Researcher: The surface this minibinder covers combines helices, bearing both hydrophobic and charged side chains, with a neighbouring loop. It belongs to a CHAT domain-containing protein from Catenulispora.

The target sequence, possibly a single domain, is: MILSVCRDDLKGTWEVAKCSLHAHPDVFHSAHLVFESEVPMLGVNEDLYVIAHGASIGDEGKPVIGDAHDALYLDAPTFWENVKNIFPEGYQASVYVSACESADPGPGLDFSFTEMFAVYVKSERSVNCRVYGHKGSVGGEIPLPDEDLWIEADLA

The 68-residue starting binder is: MRRYIVRLTDEDGRPHYFDLDAGRPVPADPGRDWGTSMTRAEFKRFLRLYLGDPANKNFRLRVEEVPQ

Structure prediction before any mutation:
């Protein structure tokens, strides 16, 4: 499943979601807007791909994802509160956060967006899930899981 | 350097401290400050202990990251 962190279907992140799904339907399977009325629940083994704008540090001094066009900025706990209901009990698949700097701690920060999000999903659903982010810039289609671009959240 | 305020609530909404020495949540007095203030090193130790114990899955965790 691809989840696009934008308010409507007119956004560049939604275009990336559609292009990624079209190119690799056997990897991504579906695409949804994060705020649509009924996002389906994930399977316990179903990977989630998050496409968003990202920054290692936002205006409030925390890592954020969202959509700069609509001034949508979510820190890790706020994003979790918005998506937690699509995660089943015992979720044991992988979450891929395709957002710029999602694996980069911002200046003066100890943890990236991806690392802080991993705290919440592991604590409230399952320690058996994995969360991946991206260093630096991302663009174009969502990277495939076997590409050497993904950085797993290190909570140790 | 930052500090981490760890706040735990059980299924009934009751506050808990995290006792780093015991490696588990302990009930807090409802009339007191119940946030556990941690250094970066203590917070990493907390995550290892807290996430490593399946008994903790029924708590709701919130973390406030504050300047030193």
């Amino acid at each position: 499943m691809i989840l696009s962190v934008c308010r409507d279907d007119l956004k560049g992140t939604w275009e990336v979601a559609k292009c990624s799904l079209h190119a690799h339907p056997d990897v991504f399977h579906s695409a949804h807007l994060v705020f649509e009325s009924e996002v389906p629940m994930l399977g316990v083994n179903e990977d989630l791909y998050v496409i968003a704008h990202g920054a290692s540090i936002g205006d409030e001094g925390k890592p954020v994802i969202g959509d700069a066009h609509d001034a949508l900025y979510l820190d890790a706990p706020t994003f979790w509160e918005n998506v937690k209901n699509i995660f089943p009990e015992g979720y044991q698949a992988s979450v891929y956060v395709s957002a710029c700097e999602s694996a980069d701690p911002g200046p003066g920060l100890d943890f990236s967006f991806t690392e802080m999000f991993a705290v919440y999903v592991k604590s409230e659903r399952s320690v058996n899930c994995r969360v991946y982010g991206h260093k630096g810039s991302v663009g174009g289609e969502i990277p495939l899981p076997d590409e050497d671009l993904w950085i797993e959240a290190d909570l140790a | 350097m930052r500090r981490y305020i760890v706040r735990l609530t059980d299924e009934d909404g009751r506050p808990h401290y995290f006792d780093l020495d015991a490696g588990r949540p302990v009930p807090a007095d409802p009339g007191r400050d119940w946030g556990t203030s941690m250094t970066r090193a203590e917070f990493k130790r907390f995550l290892r202990l807290y996430l490593g114990d399946p008994a903790n899955k029924n708590f709701r965790l919130r973390v406030e990251e504050v300047p030193q």

Modeller: All structures and binding outcomes here are computed, not measured. Each design is built on the current lead and compared with it, beginning with your starting binder.

Researcher: Binder R62, on strand 5, forms salt bridges with target E81 and E124, near the target's like-charged K84. Is R62H expected to keep, gain or lose binding?

Modeller: Likely to keep it. Histidine only grazes target Y120. Losing the salt bridges may be offset by less repulsion from K84. A tie leaves the current lead in place.

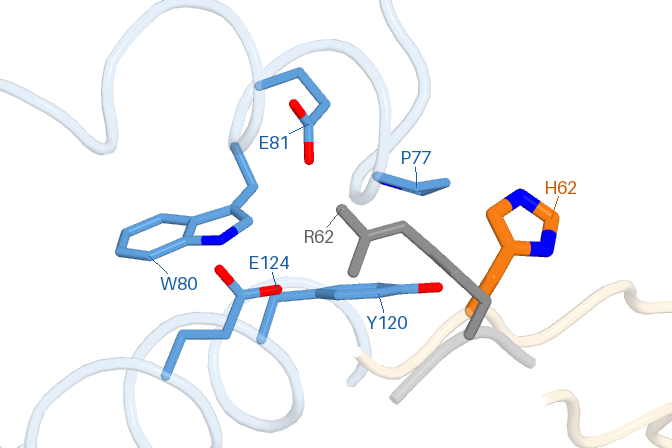
R62H, with the old side chain gray, the new one orange, and target P77, W80, E81, Y120 and E124 blue. These views use one predicted model apiece and draw its polar contacts as dashes; a bond that most other predictions lack is treated as absent in the text.

Researcher: Binder A22 sits in a loop, without lasting target contact. Does A22E enhance binding?

Modeller: No, predicted binding is about the same. Glutamate also stays off the target, which probably explains the tolerance, although binder R2 stops resting on target L109.

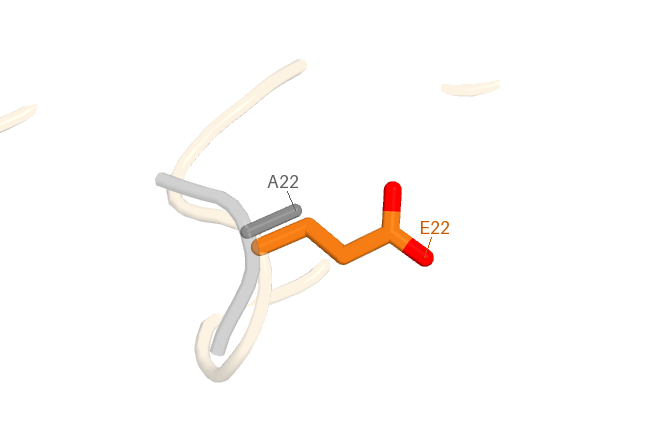
A22E, with no target residue near enough to draw.

Researcher: Binder V63, on strand 5, lies against target M116, and its backbone hydrogen-bonds to target Y120. What is the expected outcome of V63I?

Modeller: Probably unchanged binding. Isoleucine keeps both interactions and reaches target V119. There seems to be room for its extra carbon, but little reward.

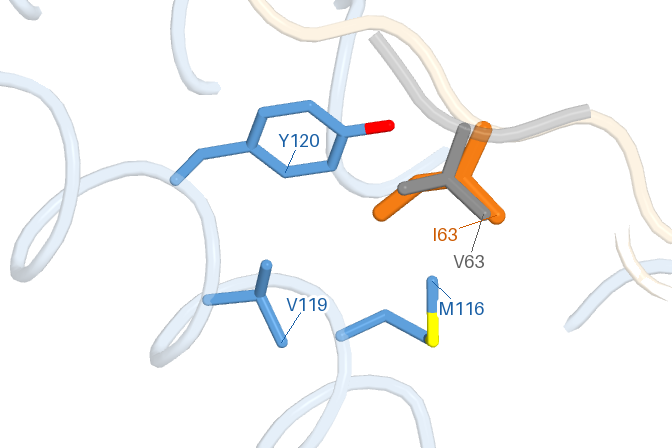
V63I beside target M116, V119 and Y120.

Researcher: True or false: with R62F, which removes the arginine paired with target E81 and E124, the design binds less well than the current lead.

Modeller: False; it is predicted to bind about as well. Phenylalanine finds no stable partner, again suggesting that those salt bridges bring little net benefit.

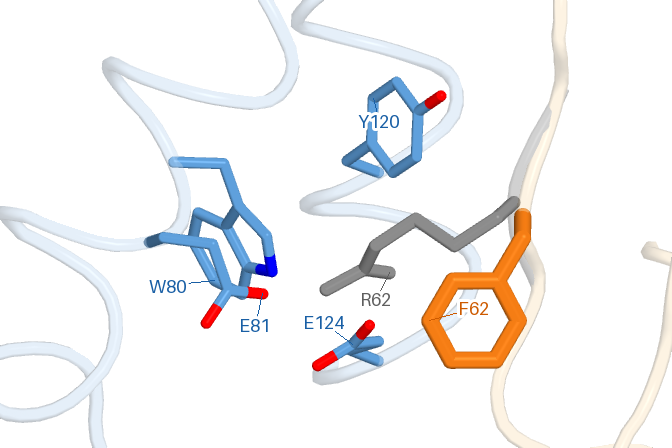
R62F with target W80, E81, Y120 and E124.

Researcher: Binder F43, on helix 1, rests against target F111. Should F43I keep, gain or lose binding?

Modeller: Likely to lose a great deal. The binder can no longer be placed reliably on the target. A shorter, branched side chain may be unable to reproduce the fit between the aromatic rings.

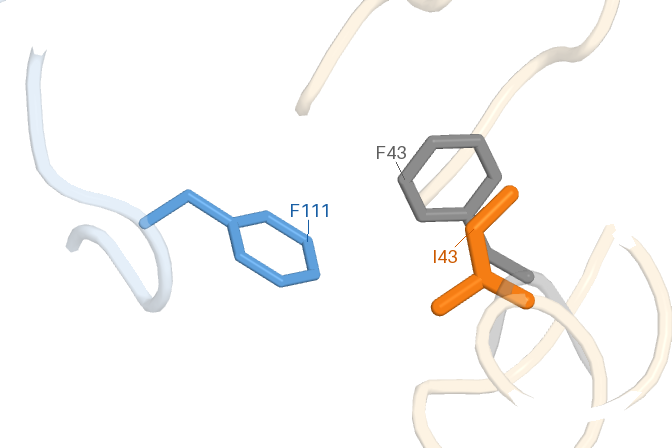
F43I with target F111.

Researcher: Binder R60, on strand 5, forms a salt bridge with target E81, near target K84. Does R60P enhance binding?

Modeller: No, it reduces predicted binding. Proline makes no consistent contact, although binder K57 gains a hydrogen bond to the backbone of target R125. The lost charge pair probably matters, and proline may also distort the strand.

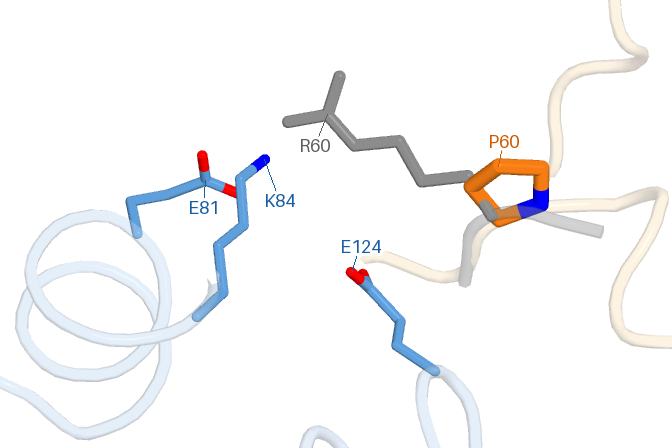
R60P with target E81, K84 and E124.

Researcher: Binder R2, on strand 1, hydrogen-bonds to the backbone of target G108 and leans on target L109. What is expected of R2E?

Modeller: Probably diminished binding. Glutamate holds neither contact, and binder K44 leaves target F111. Binder E65 and P67 now meet L109, with E65 also hydrogen-bonding to the backbone of target D110. A short acidic side chain plausibly suits this loop poorly, given its leucine and aspartate.

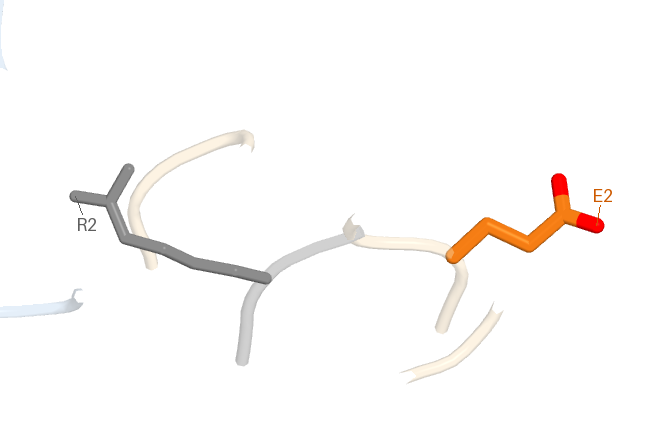
R2E, with the old binder overlaid on the new pose and no target residue near enough to draw.

Researcher: True or false: V63N, replacing the binder valine against target M116, weakens binding.

Modeller: True, it is predicted to bind far less well, and no dependable bound arrangement emerges. Since isoleucine is tolerated, the likely problem is burying a polar amide against a hydrophobic patch.

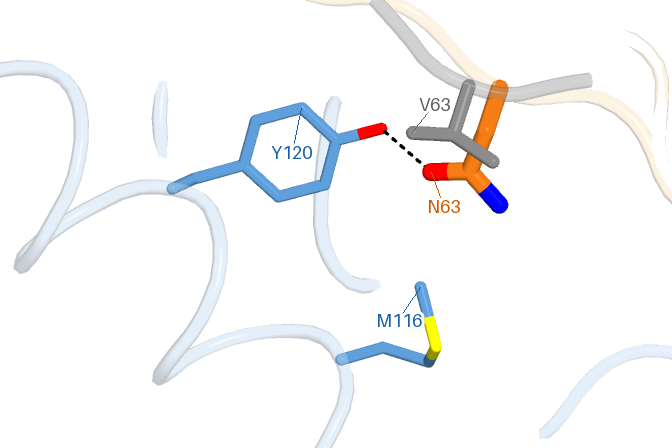
V63N with target M116 and Y120.

Researcher: Binder L61, on strand 5, only brushes target V119, Y120, S123 and E124. Would L61Y keep, gain or lose binding?

Modeller: Likely to lose it heavily, with the binder's placement left uncertain. Leucine's light contacts hardly explain that; perhaps it occupies a space too tight for tyrosine.

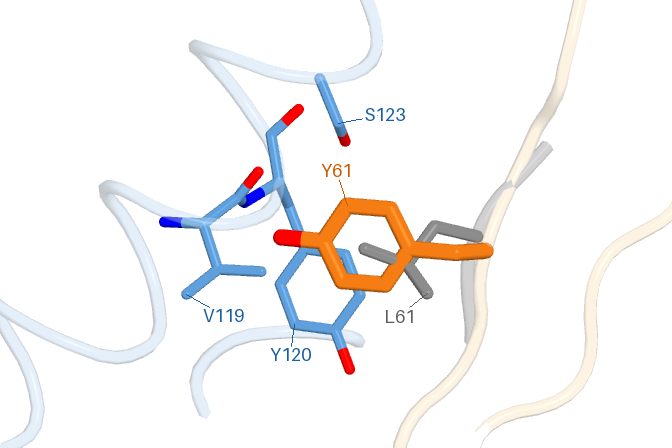
L61Y overlaid on the earlier design's pose, with target V119, Y120 and S123.

Researcher: Binder R40, on helix 1, lies against target D110 and forms a salt bridge with it. Does R40K enhance binding?

Modeller: Yes, it enhances predicted binding, and this design becomes the current lead. Lysine makes the same contacts, so they do not explain the gain. Its shorter side chain may simply fit the distance to the aspartate better.

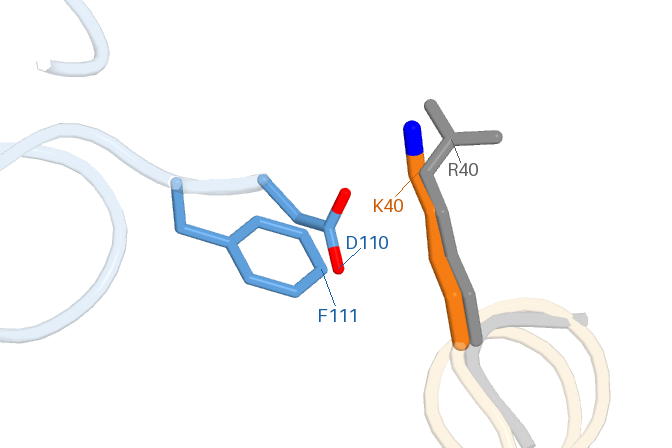
R40K beside target D110 and F111.

Researcher: What is the expected outcome of F43L, which replaces the binder ring resting on target F111?

Modeller: Probably much weaker binding. Leucine still touches F111, and binder R62 now meets target Y120. Taken with isoleucine, this suggests that hydrophobicity alone is insufficient and that the ring's size or flatness matters.

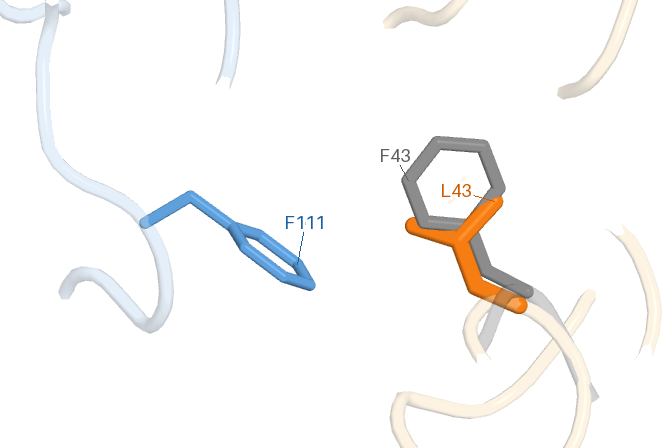
F43L with target F111.

Researcher: Binder L51, on helix 1, nestles against target K122, S123 and V127. True or false: L51A binds less well than the current lead.

Modeller: True, and the predicted loss is large, with no trustworthy placement on the target. Alanine is presumably too short to fill the space leucine covers.

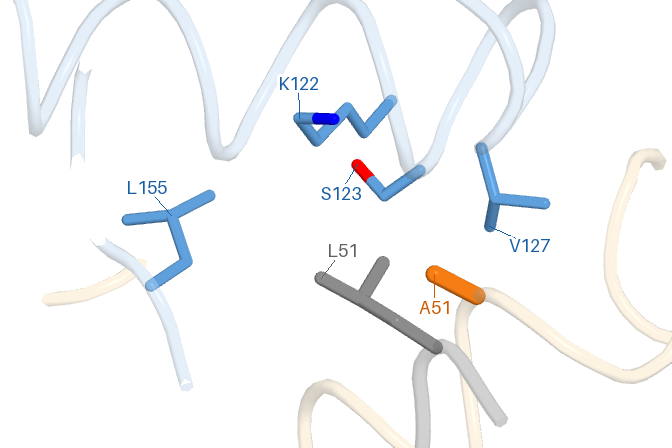
L51A with target K122, S123, V127 and L155.

Researcher: R60D reverses the binder charge paired with target E81. Is it expected to keep, gain or lose binding?

Modeller: Likely to lose binding. The salt bridge disappears, and aspartate sits near the similarly negative target E124. Together with the proline result, this suggests that these glutamates favor a positive partner here.

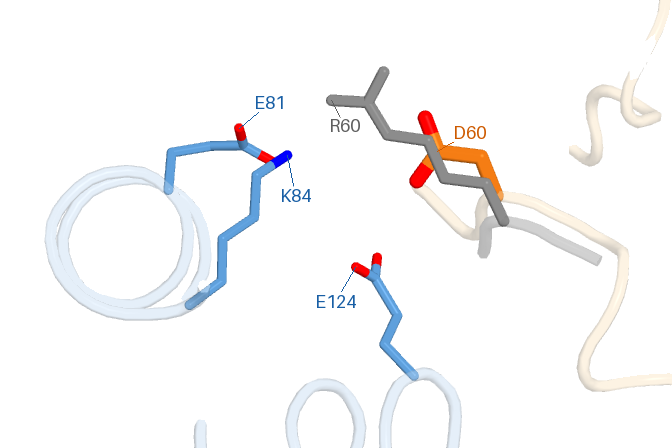
R60D with target E81, K84 and E124.

Researcher: Binder F59 is a loop residue with no persistent target contact. Does F59S enhance binding?

Modeller: No, modelled binding is essentially unaltered. Serine does not engage the target either, so the ring appears dispensable. The current lead keeps F59.

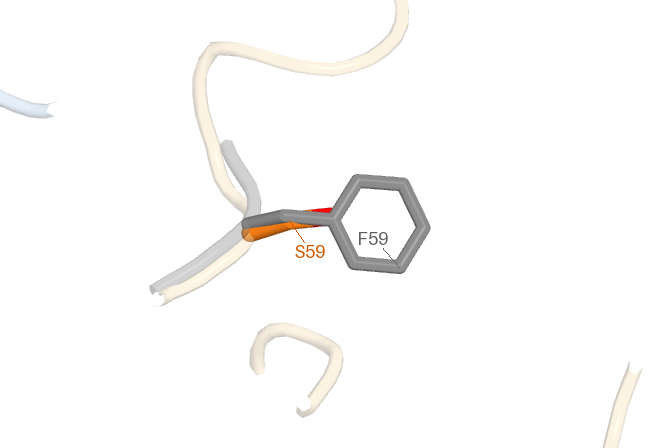
F59S, with no target residue within drawing range.

Researcher: In the current lead, binder R2 touches target L109 and hydrogen-bonds to the backbone of target G61. What is expected of R2M?

Modeller: Probably improved binding, so M2 joins K40 in the current lead. Methionine gives up the hydrogen bond but stays against L109. A flexible nonpolar chain plausibly suits that leucine better than arginine or glutamate, whose charges are costly to shield from water.

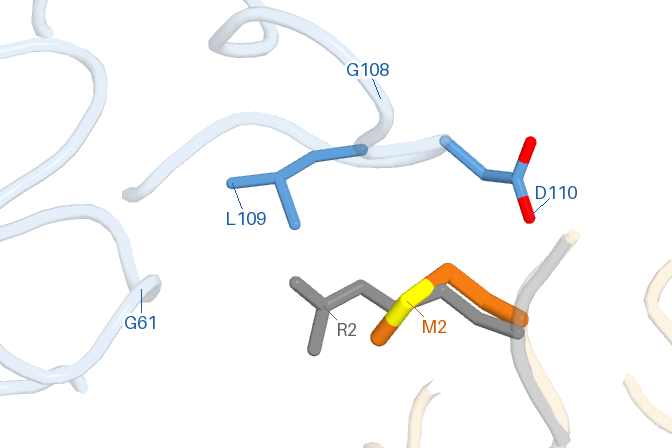
R2M with target G61, G108, L109 and D110.

Researcher: True or false: F59D, replacing that binder loop phenylalanine with no regular target partner, weakens binding.

Modeller: True, it is predicted to bind less well. Aspartate just reaches target E124, and binder L51 loses touch with target V127. Because serine is tolerated, charge repulsion is a likelier cause than the missing ring.

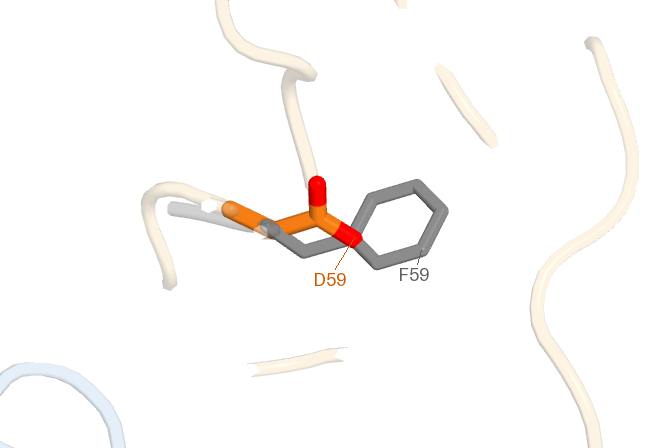
F59D, with no target residue close enough to show.

Researcher: Binder P67, on strand 5, has no settled contact with the target. Should P67R keep, gain or lose binding?

Modeller: Likely to gain binding, and the mutation is carried into the current lead. Arginine skims target I57, G61, P107 and L109. It may extend coverage of these loops, though such faint contacts leave the reason uncertain.

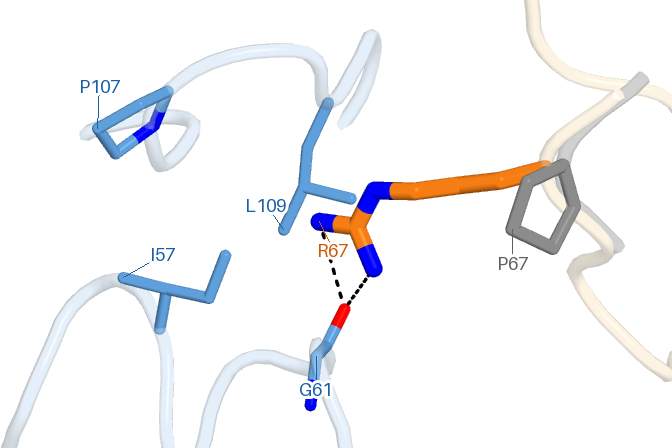
P67R with target I57, G61, P107 and L109.

Researcher: Binder L47, on helix 1, sits against target V119. Does L47A enhance binding?

Modeller: No, predicted binding stays about level, so L47 remains. Alanine loses V119 and only brushes target L155. Binder K40 gains contact with target F111 but loses its salt bridge to target D110. This leucine appears less important than binder L51.

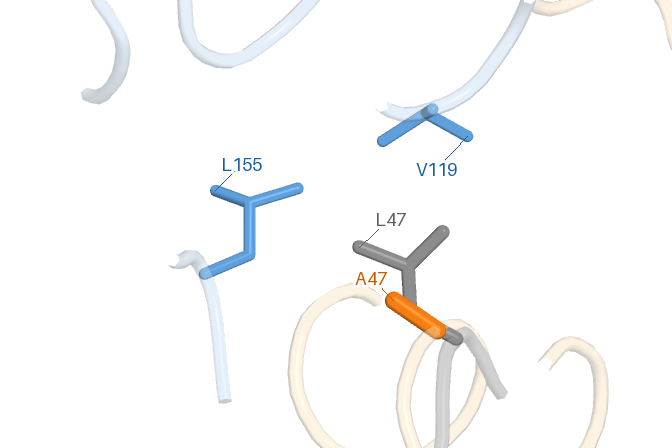
L47A with target V119 and L155.

Researcher: Binder E65, on strand 5, lies against target M116 in the current lead. What is the expected outcome of E65W?

Modeller: Probably diminished binding. Tryptophan settles on target K62 and L109 instead. Binder E64 gains a salt bridge to K62, and binder R67 a hydrogen bond to the backbone of target G108, but binder M2 loses L109. The bulky ring may displace packing worth more than the new interactions.

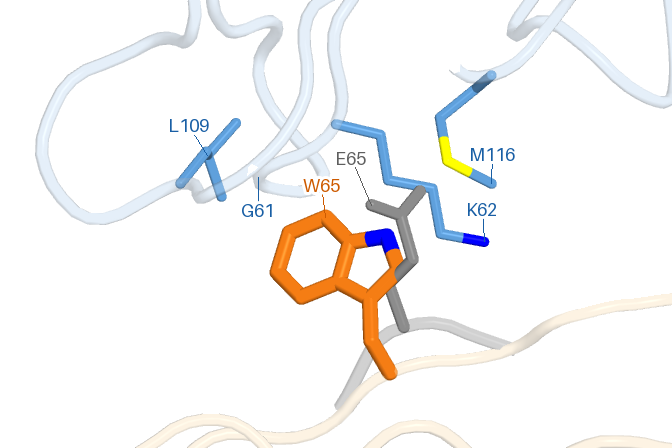
E65W with target G61, K62, L109 and M116.

Researcher: Which design comes out best overall?

Modeller: R2M+R40K+P67R, which is predicted to bind far better than the start and has a confidently modelled interface. Its sequence is: MMRYIVRLTDEDGRPHYFDLDAGRPVPADPGRDWGTSMTKAEFKRFLRLYLGDPANKNFRLRVEEVRQ

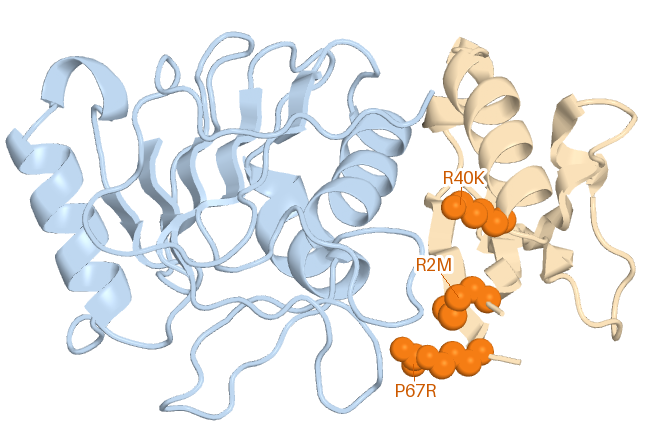
The whole final complex, target pale blue and binder pale orange, with the side chains of R2M+R40K+P67R as orange spheres.

Researcher: What does this target want from a binder?

Modeller: The predictions favor a closely fitted hydrophobic centre: binder F43 as an aromatic ring against target F111, binder L51 against target K122, S123 and V127, and valine or isoleucine at binder position 63 against target M116, with a backbone hydrogen bond to target Y120. Binder position 61 favors leucine over the larger tyrosine.

Around that centre, they favor the binder's lysine at 40 for target D110, arginine at 60 for target E81, methionine at 2 for target L109, and arginine at 67 beside the target loops. Binder positions 22, 47 and 62 tolerate the replacements tried, so a visible contact is not always an important one.

On the binder, the predictions argue against replacing the ring at 43 with an aliphatic chain, shrinking 51, making 63 polar, putting proline at 60, adding bulky aromatics at 61 or 65, and placing acidic side chains at 2, 59 or 60.